The binder covers a helical stretch of an HMG box domain-containing protein from Paramecium, along with an adjoining loop. Leucines and a valine form a greasy strip on this surface, lysines line its edges, and the loop presents a tyrosine and an arginine.

The target sequence: MSKQRSKQQQPDQSGPEKQSSAYRKFCDQELVLLQQQYPKRTTEELIKLINLKWLVKEKEKINNKKYFQQNGFVIINDNEKVPVPQPPPPVMIIFQKQMRQQLEMTHPEYNGTQIDRTIKFEWGSNSALKEKAAEEYKKLRQEFENQKKEFKIKYGFWPQHKKHLGEQGNQIHHSSQQANPLACLLNKKVKQE

The starting design, a 63-residue minibinder with two helices: SPLDEYIQNLVEQREGAYDKMARRLAKLEAVGEDNPELFKQAAEDYDEYMRIQREYAAAKARQ

The two are predicted to dock like this:
């Protein structure tokens, strides 16, 4: 009787396709379980409950991303804060740290302004120290990539990069998740085939 | 502006409705068996959240 609205079809974005696939898998798994738990309920009633569960699940993902942005951690299963591997600083920052340590040892009489001027001058002229900082960066970068691989293996995901979080947060909580009732209904139709 | 204030009020209503809906879901899952009253209440809380969300989306479109 009621016609499903198709105007909620999103443009071809990687987010909608990934979310649609994850949402569809979630719907399929939950519908089987909920039909067993609530045998008297119609599929339409169960889709409401599935959508409710999905909204809560997706809000928890957003909150974990916000927590990561603020603290460098994620929360797993509501009870464990897990540190997220951090990338190394740029080569110039490594150079500045190494040069500052060297100057503090060799010129303890320098104040902060003198140290900063010397670092700036040496950055422009000291290729040997730049190469040393670049080698340290390569080492730290490889350690980071290994830690990232281990994190992905252990936890099955990698937190989103900070500069994309705003768009994904809005889509997950307010726009794409609110439209997921249509995706769940589409999943119902596919299941009927 | 009056529209901005209206939208901010909807945001606050939505947060309250979300919290109520999420707590209802937690109770429903904790019971672990078919409880018709809890199921009905969860569906009603979901419908209220969605009503507010649709109203927010409409107001946001006019901004």
């Amino acid at each position: 009787m009621s016609k499903q609205r198709s105007k909620q079809q999103q443009p071809d974005q990687s987010g909608p396709e990934k979310q649609s696939s994850a949402y569809r898998k979630f719907c399929d798994q939950e519908l089987v379980l909920l039909q067993q738990q609530y045998p008297k309920r119609t599929t339409e009633e169960l889709i409401k409950l599935i959508n409710l569960k999905w909204l809560v699940k997706e809000k928890e993902k957003i909150n974990n991303k916000k927590y990561f942005q603020q603290n460098g951690f994620v929360i797993i299963n509501d009870n464990e804060k897990v540190p997220v591997p951090q990338p190394p600083p740029p080569v110039m920052i490594i150079f500045q740290k190494q040069m500052r340590q060297q100057l503090e040892m060799t010129h303890p009489e320098y104040n902060g302004t003198q140290i900063d001027r010397t670092i700036k001058f040496e950055w422009g002229s000291n290729s040997a120290l730049k190469e040393k900082a670049a080698e340290e960066y390569k080492k730290l970068r490889q350690e980071f990539e290994n830690q990232k691989k281990e994190f992905k293996i252990k936890y099955g995901f990698w937190p989103q990069h900070k500069k994309h979080l705003g768009e994904q947060g809005n889509q997950i909580h307010h726009s794409s998740q609110q439209a997921n009732p249509l995706a769940c209904l589409l999943n119902k139709k596919v299941k009927q085939e | 502006s009056p529209l901005d204030e209206y939208i901010q009020n909807l945001v606050e209503q939505r947060e309250g409705a979300y919290d109520k809906m999420a707590r209802r879901l937690a109770k429903l899952e904790a019971v672990g068996e078919d409880n018709p009253e809890l199921f009905k209440q969860a569906a009603e809380d979901y419908d209220e959240y969605m009503r507010i969300q649709r109203e927010y989306a409409a107001a946001k479109a006019r901004q």

Every structure and outcome here comes from computation, and none has been measured in a lab. Each design is built on, and compared with, the best one so far, called the reference.

## Design 1: L28→F/N35→F

Carrying L28→F/N35→F, the binder is predicted to bind about as well as the starting reference. The ring at position 28 meets target L49 just as leucine does, and loop position 35 has no lasting contact either way. The binder shifts, gaining contacts with target Q37 and R41 but losing those with E45 and K53, perhaps an even trade. Neither substitution is kept.

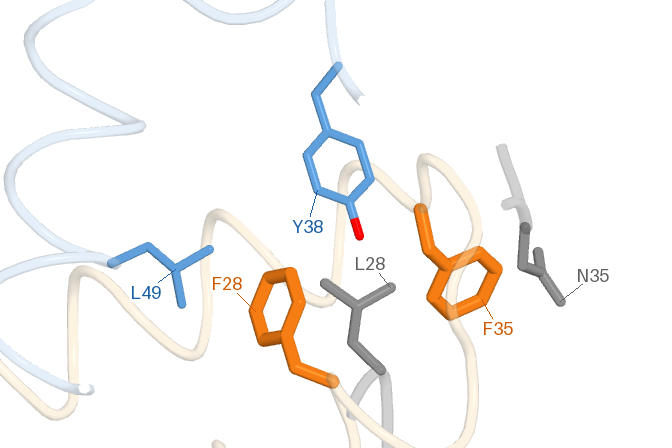
L28→F/N35→F beside target Y38 and L49, with old side chains in gray, new ones in orange and target residues in blue. Only one of the repeated predictions is pictured each time, with dashes for its possible hydrogen bonds; a bond that most other predictions lack is treated as absent in the text.

## Design 2: R14→L/L28→I

R14→L/L28→I, compared with the reference, is predicted to enhance affinity. In the first helix, position 14 goes from no stable contact to grazing target L182, while I28 trades leucine's packing against target L49 for light contact with Y38 and L49.

The benefit may come from the shifted pose: binder A22 settles against target V56, Y18 hydrogen-bonds to that valine's backbone, and the backbone of binder G32 bonds to target Q37. Neither substitution can be credited alone, and both enter the reference.

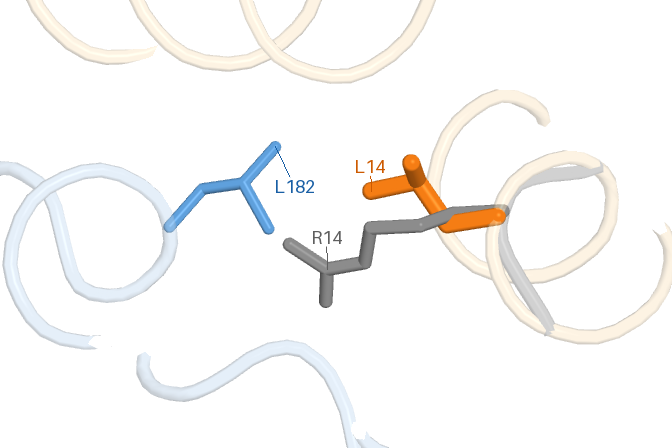
R14→L near target L182, with the old binder laid onto the new pose.

## Design 3: D19→E

The D19→E variant probably binds about equally well, according to the prediction. Neither acidic side chain holds onto the target from this first-helix position, so the extra length seems to offer nothing. The reference stands.

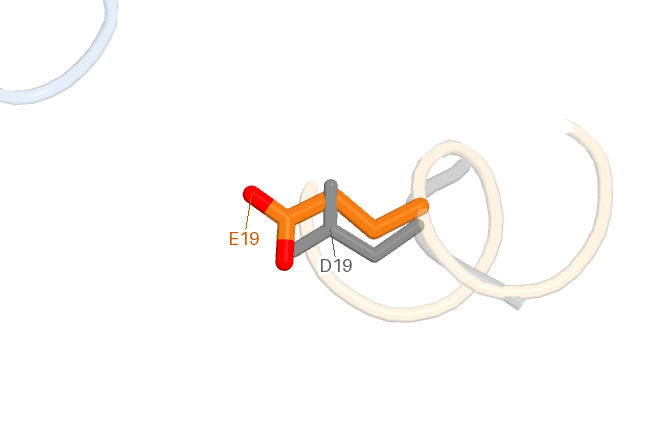
D19→E, with the old binder laid onto the new pose and no target residue close enough to draw.

## Design 4: V11→T/M21→V

With V11→T/M21→V, predicted binding falls below that of the reference. Binder M21 spans target L52 and L55, whereas the shorter valine reaches only L52. Position 11 loses a faint contact with target K152, and binder Y18 and A22 lose their hydrogen bond and packing, respectively, at target V56. Poorer coverage of the greasy strip is a plausible cause, and the pair is dropped.

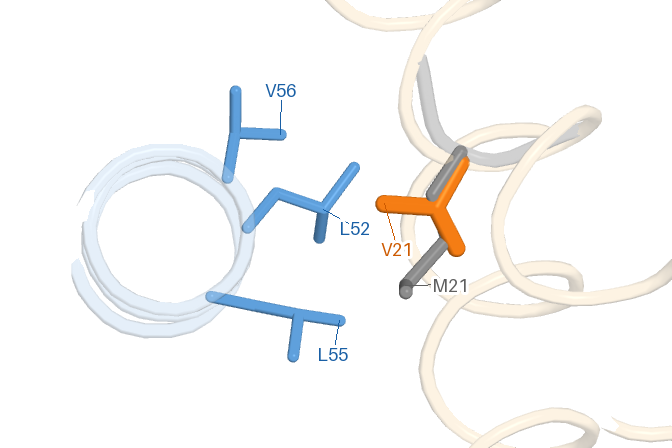
M21→V with target L52, L55 and V56, the old binder overlaid on the new pose.

## Design 5: A57→T

Relative to the reference, A57→T is expected to preserve affinity. The alanine, late in the second helix, only brushes target L182, and threonine has no regular partner. That contact appears dispensable, and the reference is unchanged.

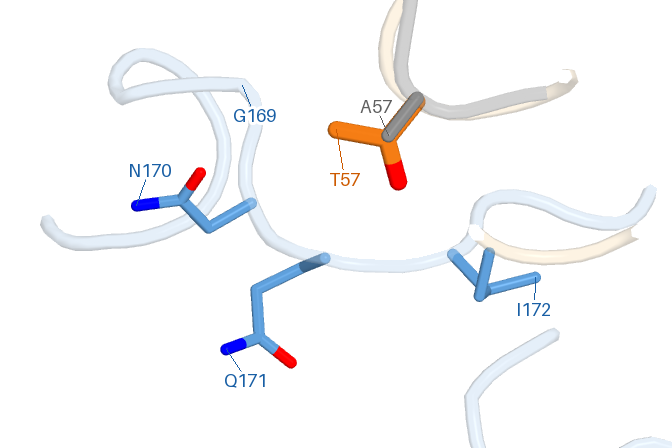
A57→T with target G169 through I172, the old binder overlaid on the new pose.

## Design 6: Y46→F/K60→R

The Y46→F/K60→R variant is modelled as binding about as well as the reference. Like tyrosine, F46 lies against target K48, N51, L52 and L55, suggesting that the ring matters more than its hydroxyl. R60 turns lysine's light touch on target I153 and K154 into hydrogen bonds to their backbone. Further contacts form nearby without a net benefit, and neither substitution is retained.

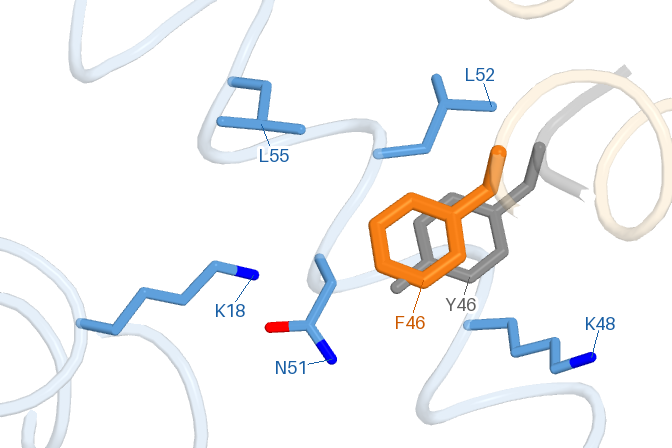
Y46→F among target K48, N51, L52 and L55.

## Design 7: Q53→H

Carrying Q53→H, the binder is essentially unchanged in computed binding. Glutamine rests on target L182, while histidine meets target A179 and P181 and hydrogen-bonds to the backbone of N180. This looks like an exchange of comparable contacts near the target's C-terminus, and Q53 stays.

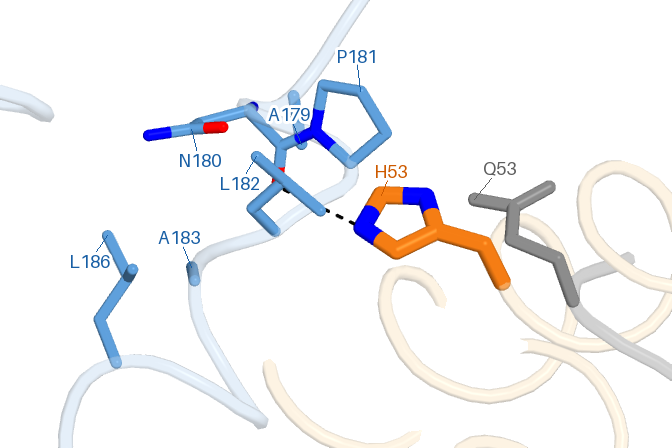
Q53→H beside target A179, N180, P181 and L182.

## Design 8: Y18→N

Y18→N is predicted to raise affinity over the reference. Tyrosine leans on target V56 and K59 and hydrogen-bonds to the backbone of V56. Asparagine keeps the K59 contact and bonds to the backbone of target L55 instead. A compact polar group may fit this end of the strip better, even though binder L25 also loses touch with target V56. N18 is carried forward.

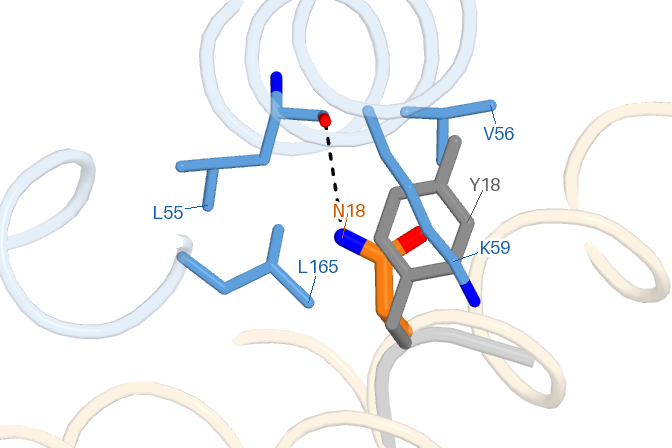
Y18→N with target L55, V56 and K59, the old binder overlaid on the new pose.

## Design 9: M50→I

The M50→I variant is expected to bind much like the reference. Methionine in the second helix skims target L55, and isoleucine gives up this marginal contact at no apparent cost. M50 remains.

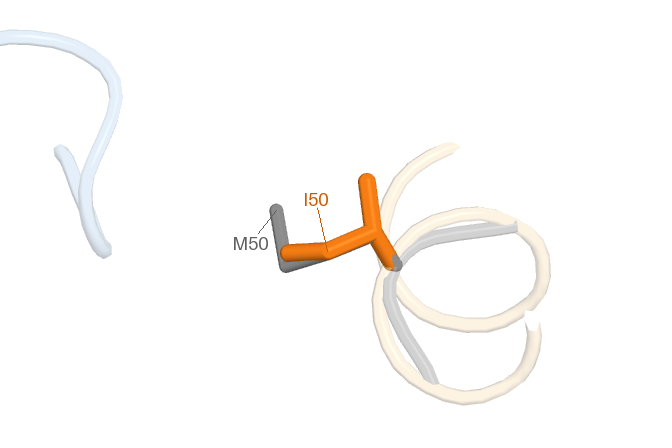
M50→I, with the old binder laid onto the new pose and no target residue within drawing range.

## Design 10: Y6→E

With Y6→E, the binder improves on the reference in predicted binding. Neither residue, early in the first helix, has a persistent target contact, so direct interactions do not explain the result. The pose shifts and brings binder F39 against target L46, which may contribute. E6 joins the reference.

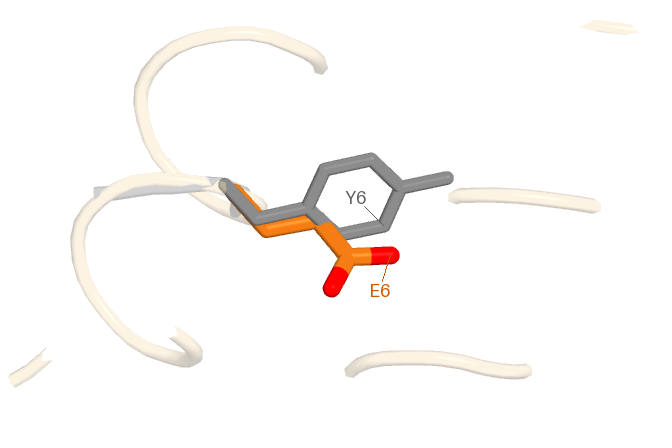
Y6→E, with the old binder laid onto the new pose and no target residue near enough to show.

## Design 11: E29→F

Compared with the reference, E29→F is predicted to reduce affinity. Glutamate lightly touches target K53, whereas phenylalanine reaches target L34 and N180. Binder F39 also loses target L46. That loss, or the removal of a negative charge near a lysine, could outweigh the new packing, and E29 stays.

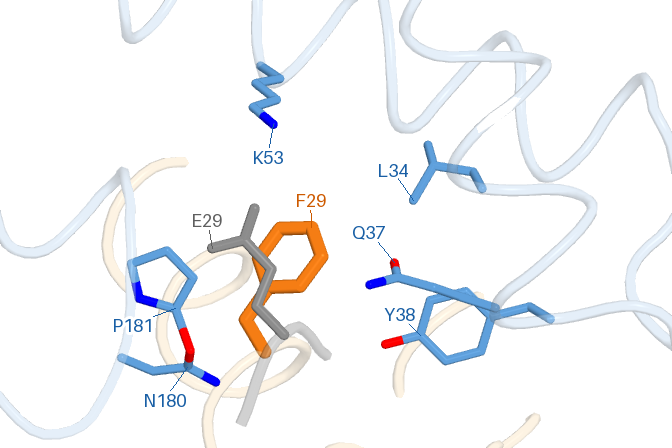
E29→F with target L34, K53 and N180.

## Design 12: P36→K

The P36→K variant probably binds worse, by the prediction. Both residues sit against target R41, so the contacts alone give no explanation. Lysine may repel the arginine, or proline may better organize the start of the second helix. The reference keeps P36.

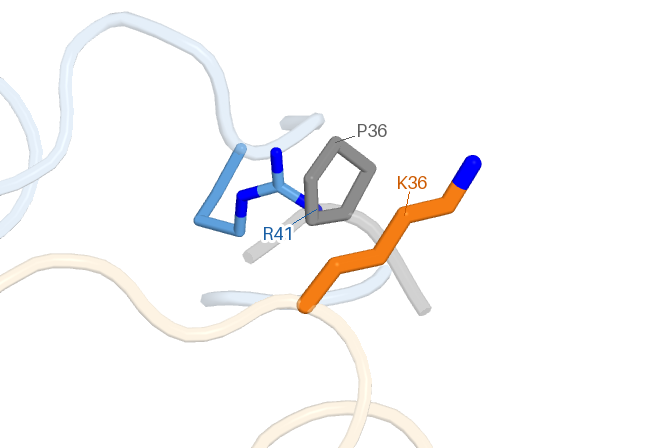
P36→K next to target R41.

## Design 13: L14→I/F39→V

Carrying L14→I/F39→V, the binder is computed to bind less well than the reference. Position 14 now has no stable contact with either side chain. F39, in the second helix, bridges target Y38, R41, L46 and L49, but valine misses both leucines. The binder's loop loses contacts too. Shorter reach at position 39 is the likelier cause, though it is not tested alone, and the pair is set aside.

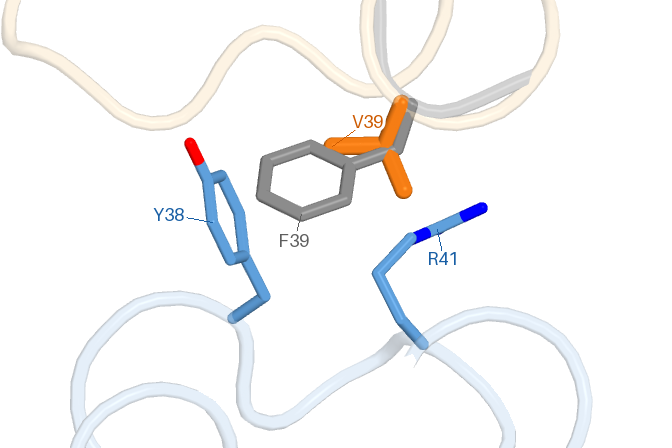
F39→V with target Y38 and R41, the old binder overlaid on the new pose.

## Design 14: M21→Y/I28→R

Against the reference, M21→Y/I28→R is predicted to reduce affinity sharply. Y21 keeps target L52 but loses L55, and R28 gives up isoleucine's light contacts with target Y38 and L49. The shifted binder gains packing along its second helix while loosening its hold on the target's loop. Bulkier, more polar side chains may suit the leucine strip poorly, and neither is kept.

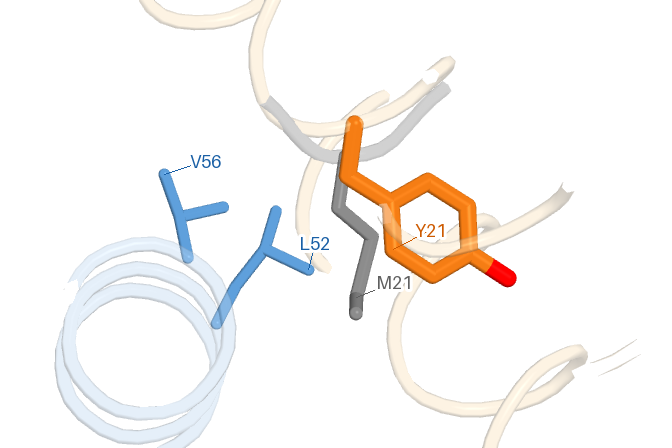
M21→Y with target L52 and V56, the old binder overlaid on the new pose.

## Design 15: D34→Y

The D34→Y variant is expected to bind far worse. In the binder's loop, aspartate nestles against target Y38 and forms a salt bridge with R41. Tyrosine instead meets target M92, Q96, K120 and L186 in a shifted pose, and binder G32 loses its backbone hydrogen bonds to target Q37 and Y38. The charge pair likely holds the two loops together, and D34 stays.

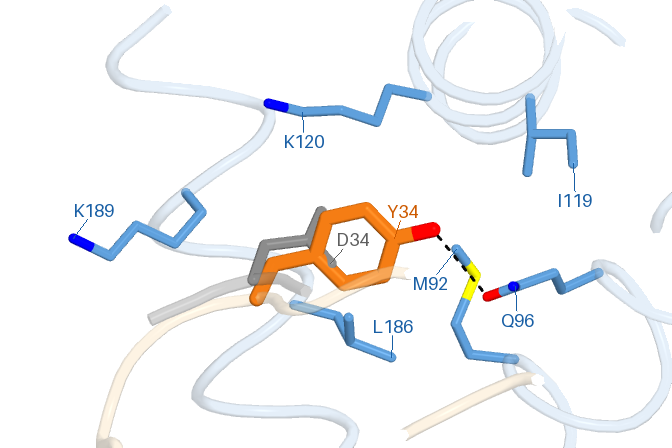
D34→Y with target M92, Q96, K120 and L186, the old binder overlaid on the new pose.

## Design 16: L25→D/A42→N

With L25→D/A42→N, predicted binding is severely impaired. In the reference, L25 presses against target L52 and K53, and A42 grazes target L49 and L52. The variant cannot be placed reliably, so its contacts are unknown. Burying a charge and an amide against leucines is probably costly, and the pair is dropped.

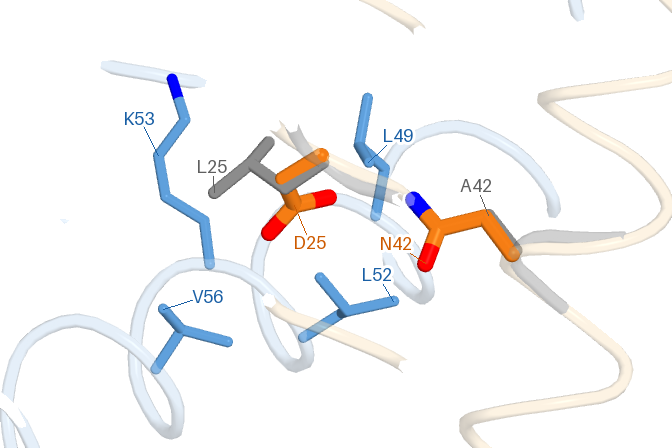
L25→D/A42→N laid onto the reference pose, beside target L49, L52, K53 and V56.

## Design 17: M21→W/Y46→L

M21→W/Y46→L, compared with the reference, is predicted to weaken affinity greatly. Binder M21 and Y46 both cover target L52 and L55, with Y46 extending to target K48 and N51. No trustworthy arrangement emerges for the variant. Tryptophan may crowd the strip while leucine lacks the ring's broad face, but their effects cannot be separated. Neither is adopted.

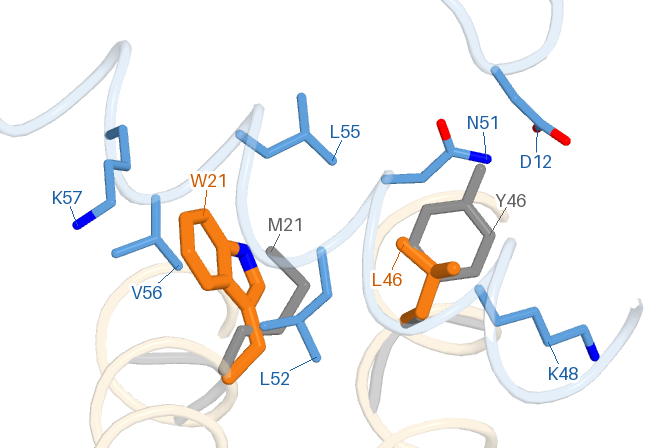
M21→W/Y46→L laid onto the reference pose, beside target K48, N51, L52 and L55.

## What this target wants

The best design in the series carries Y6→E/R14→L/Y18→N/L28→I. It is predicted to bind far better than the start, with a confidently modelled interface.

Its sequence: SPLDEEIQNLVEQLEGANDKMARRLAKIEAVGEDNPELFKQAAEDYDEYMRIQREYAAAKARQ

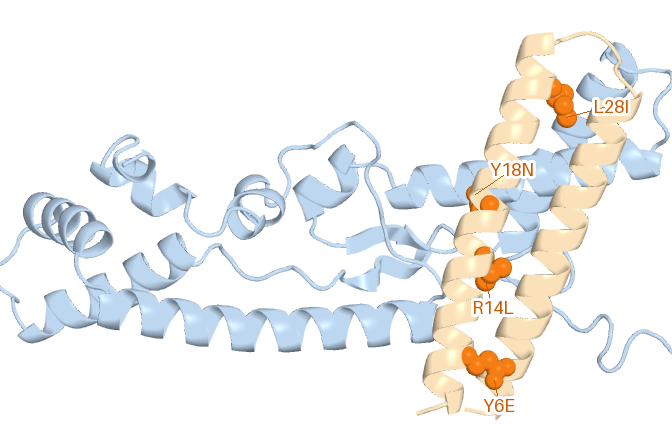
The whole final complex, with the target in pale blue, the binder in pale orange and side chains that differ from the start as orange spheres.

The predictions favor hydrophobic cover for the target's greasy strip. Binder M21, L25, Y46 and Y49 together cover target L52 and L55, small A22 meets target V56, and aromatic F39 reaches target L46 and L49. Position 46 appears to accept either tyrosine or phenylalanine. Every design replacing M21 fares worse, although each also carries a second substitution.

Around that core, they favor well-placed polar groups: binder D34 and D47 paired with target R41 and K48, the G32 backbone bonded to target Q37 and Y38, and a compact asparagine at position 18 beside target K59. Proline is preferred to lysine at binder position 36, and glutamate to tyrosine at position 6.

The changes to avoid are large aromatics at binder positions 29 and 34, a positive charge beside target R41 and, on the evidence of paired substitutions, a small side chain at 39 or charges at 25 and 28. Extra contacts with the target's C-terminal region bring no clear predicted gain, so the leucine strip and its neighboring loop deserve priority.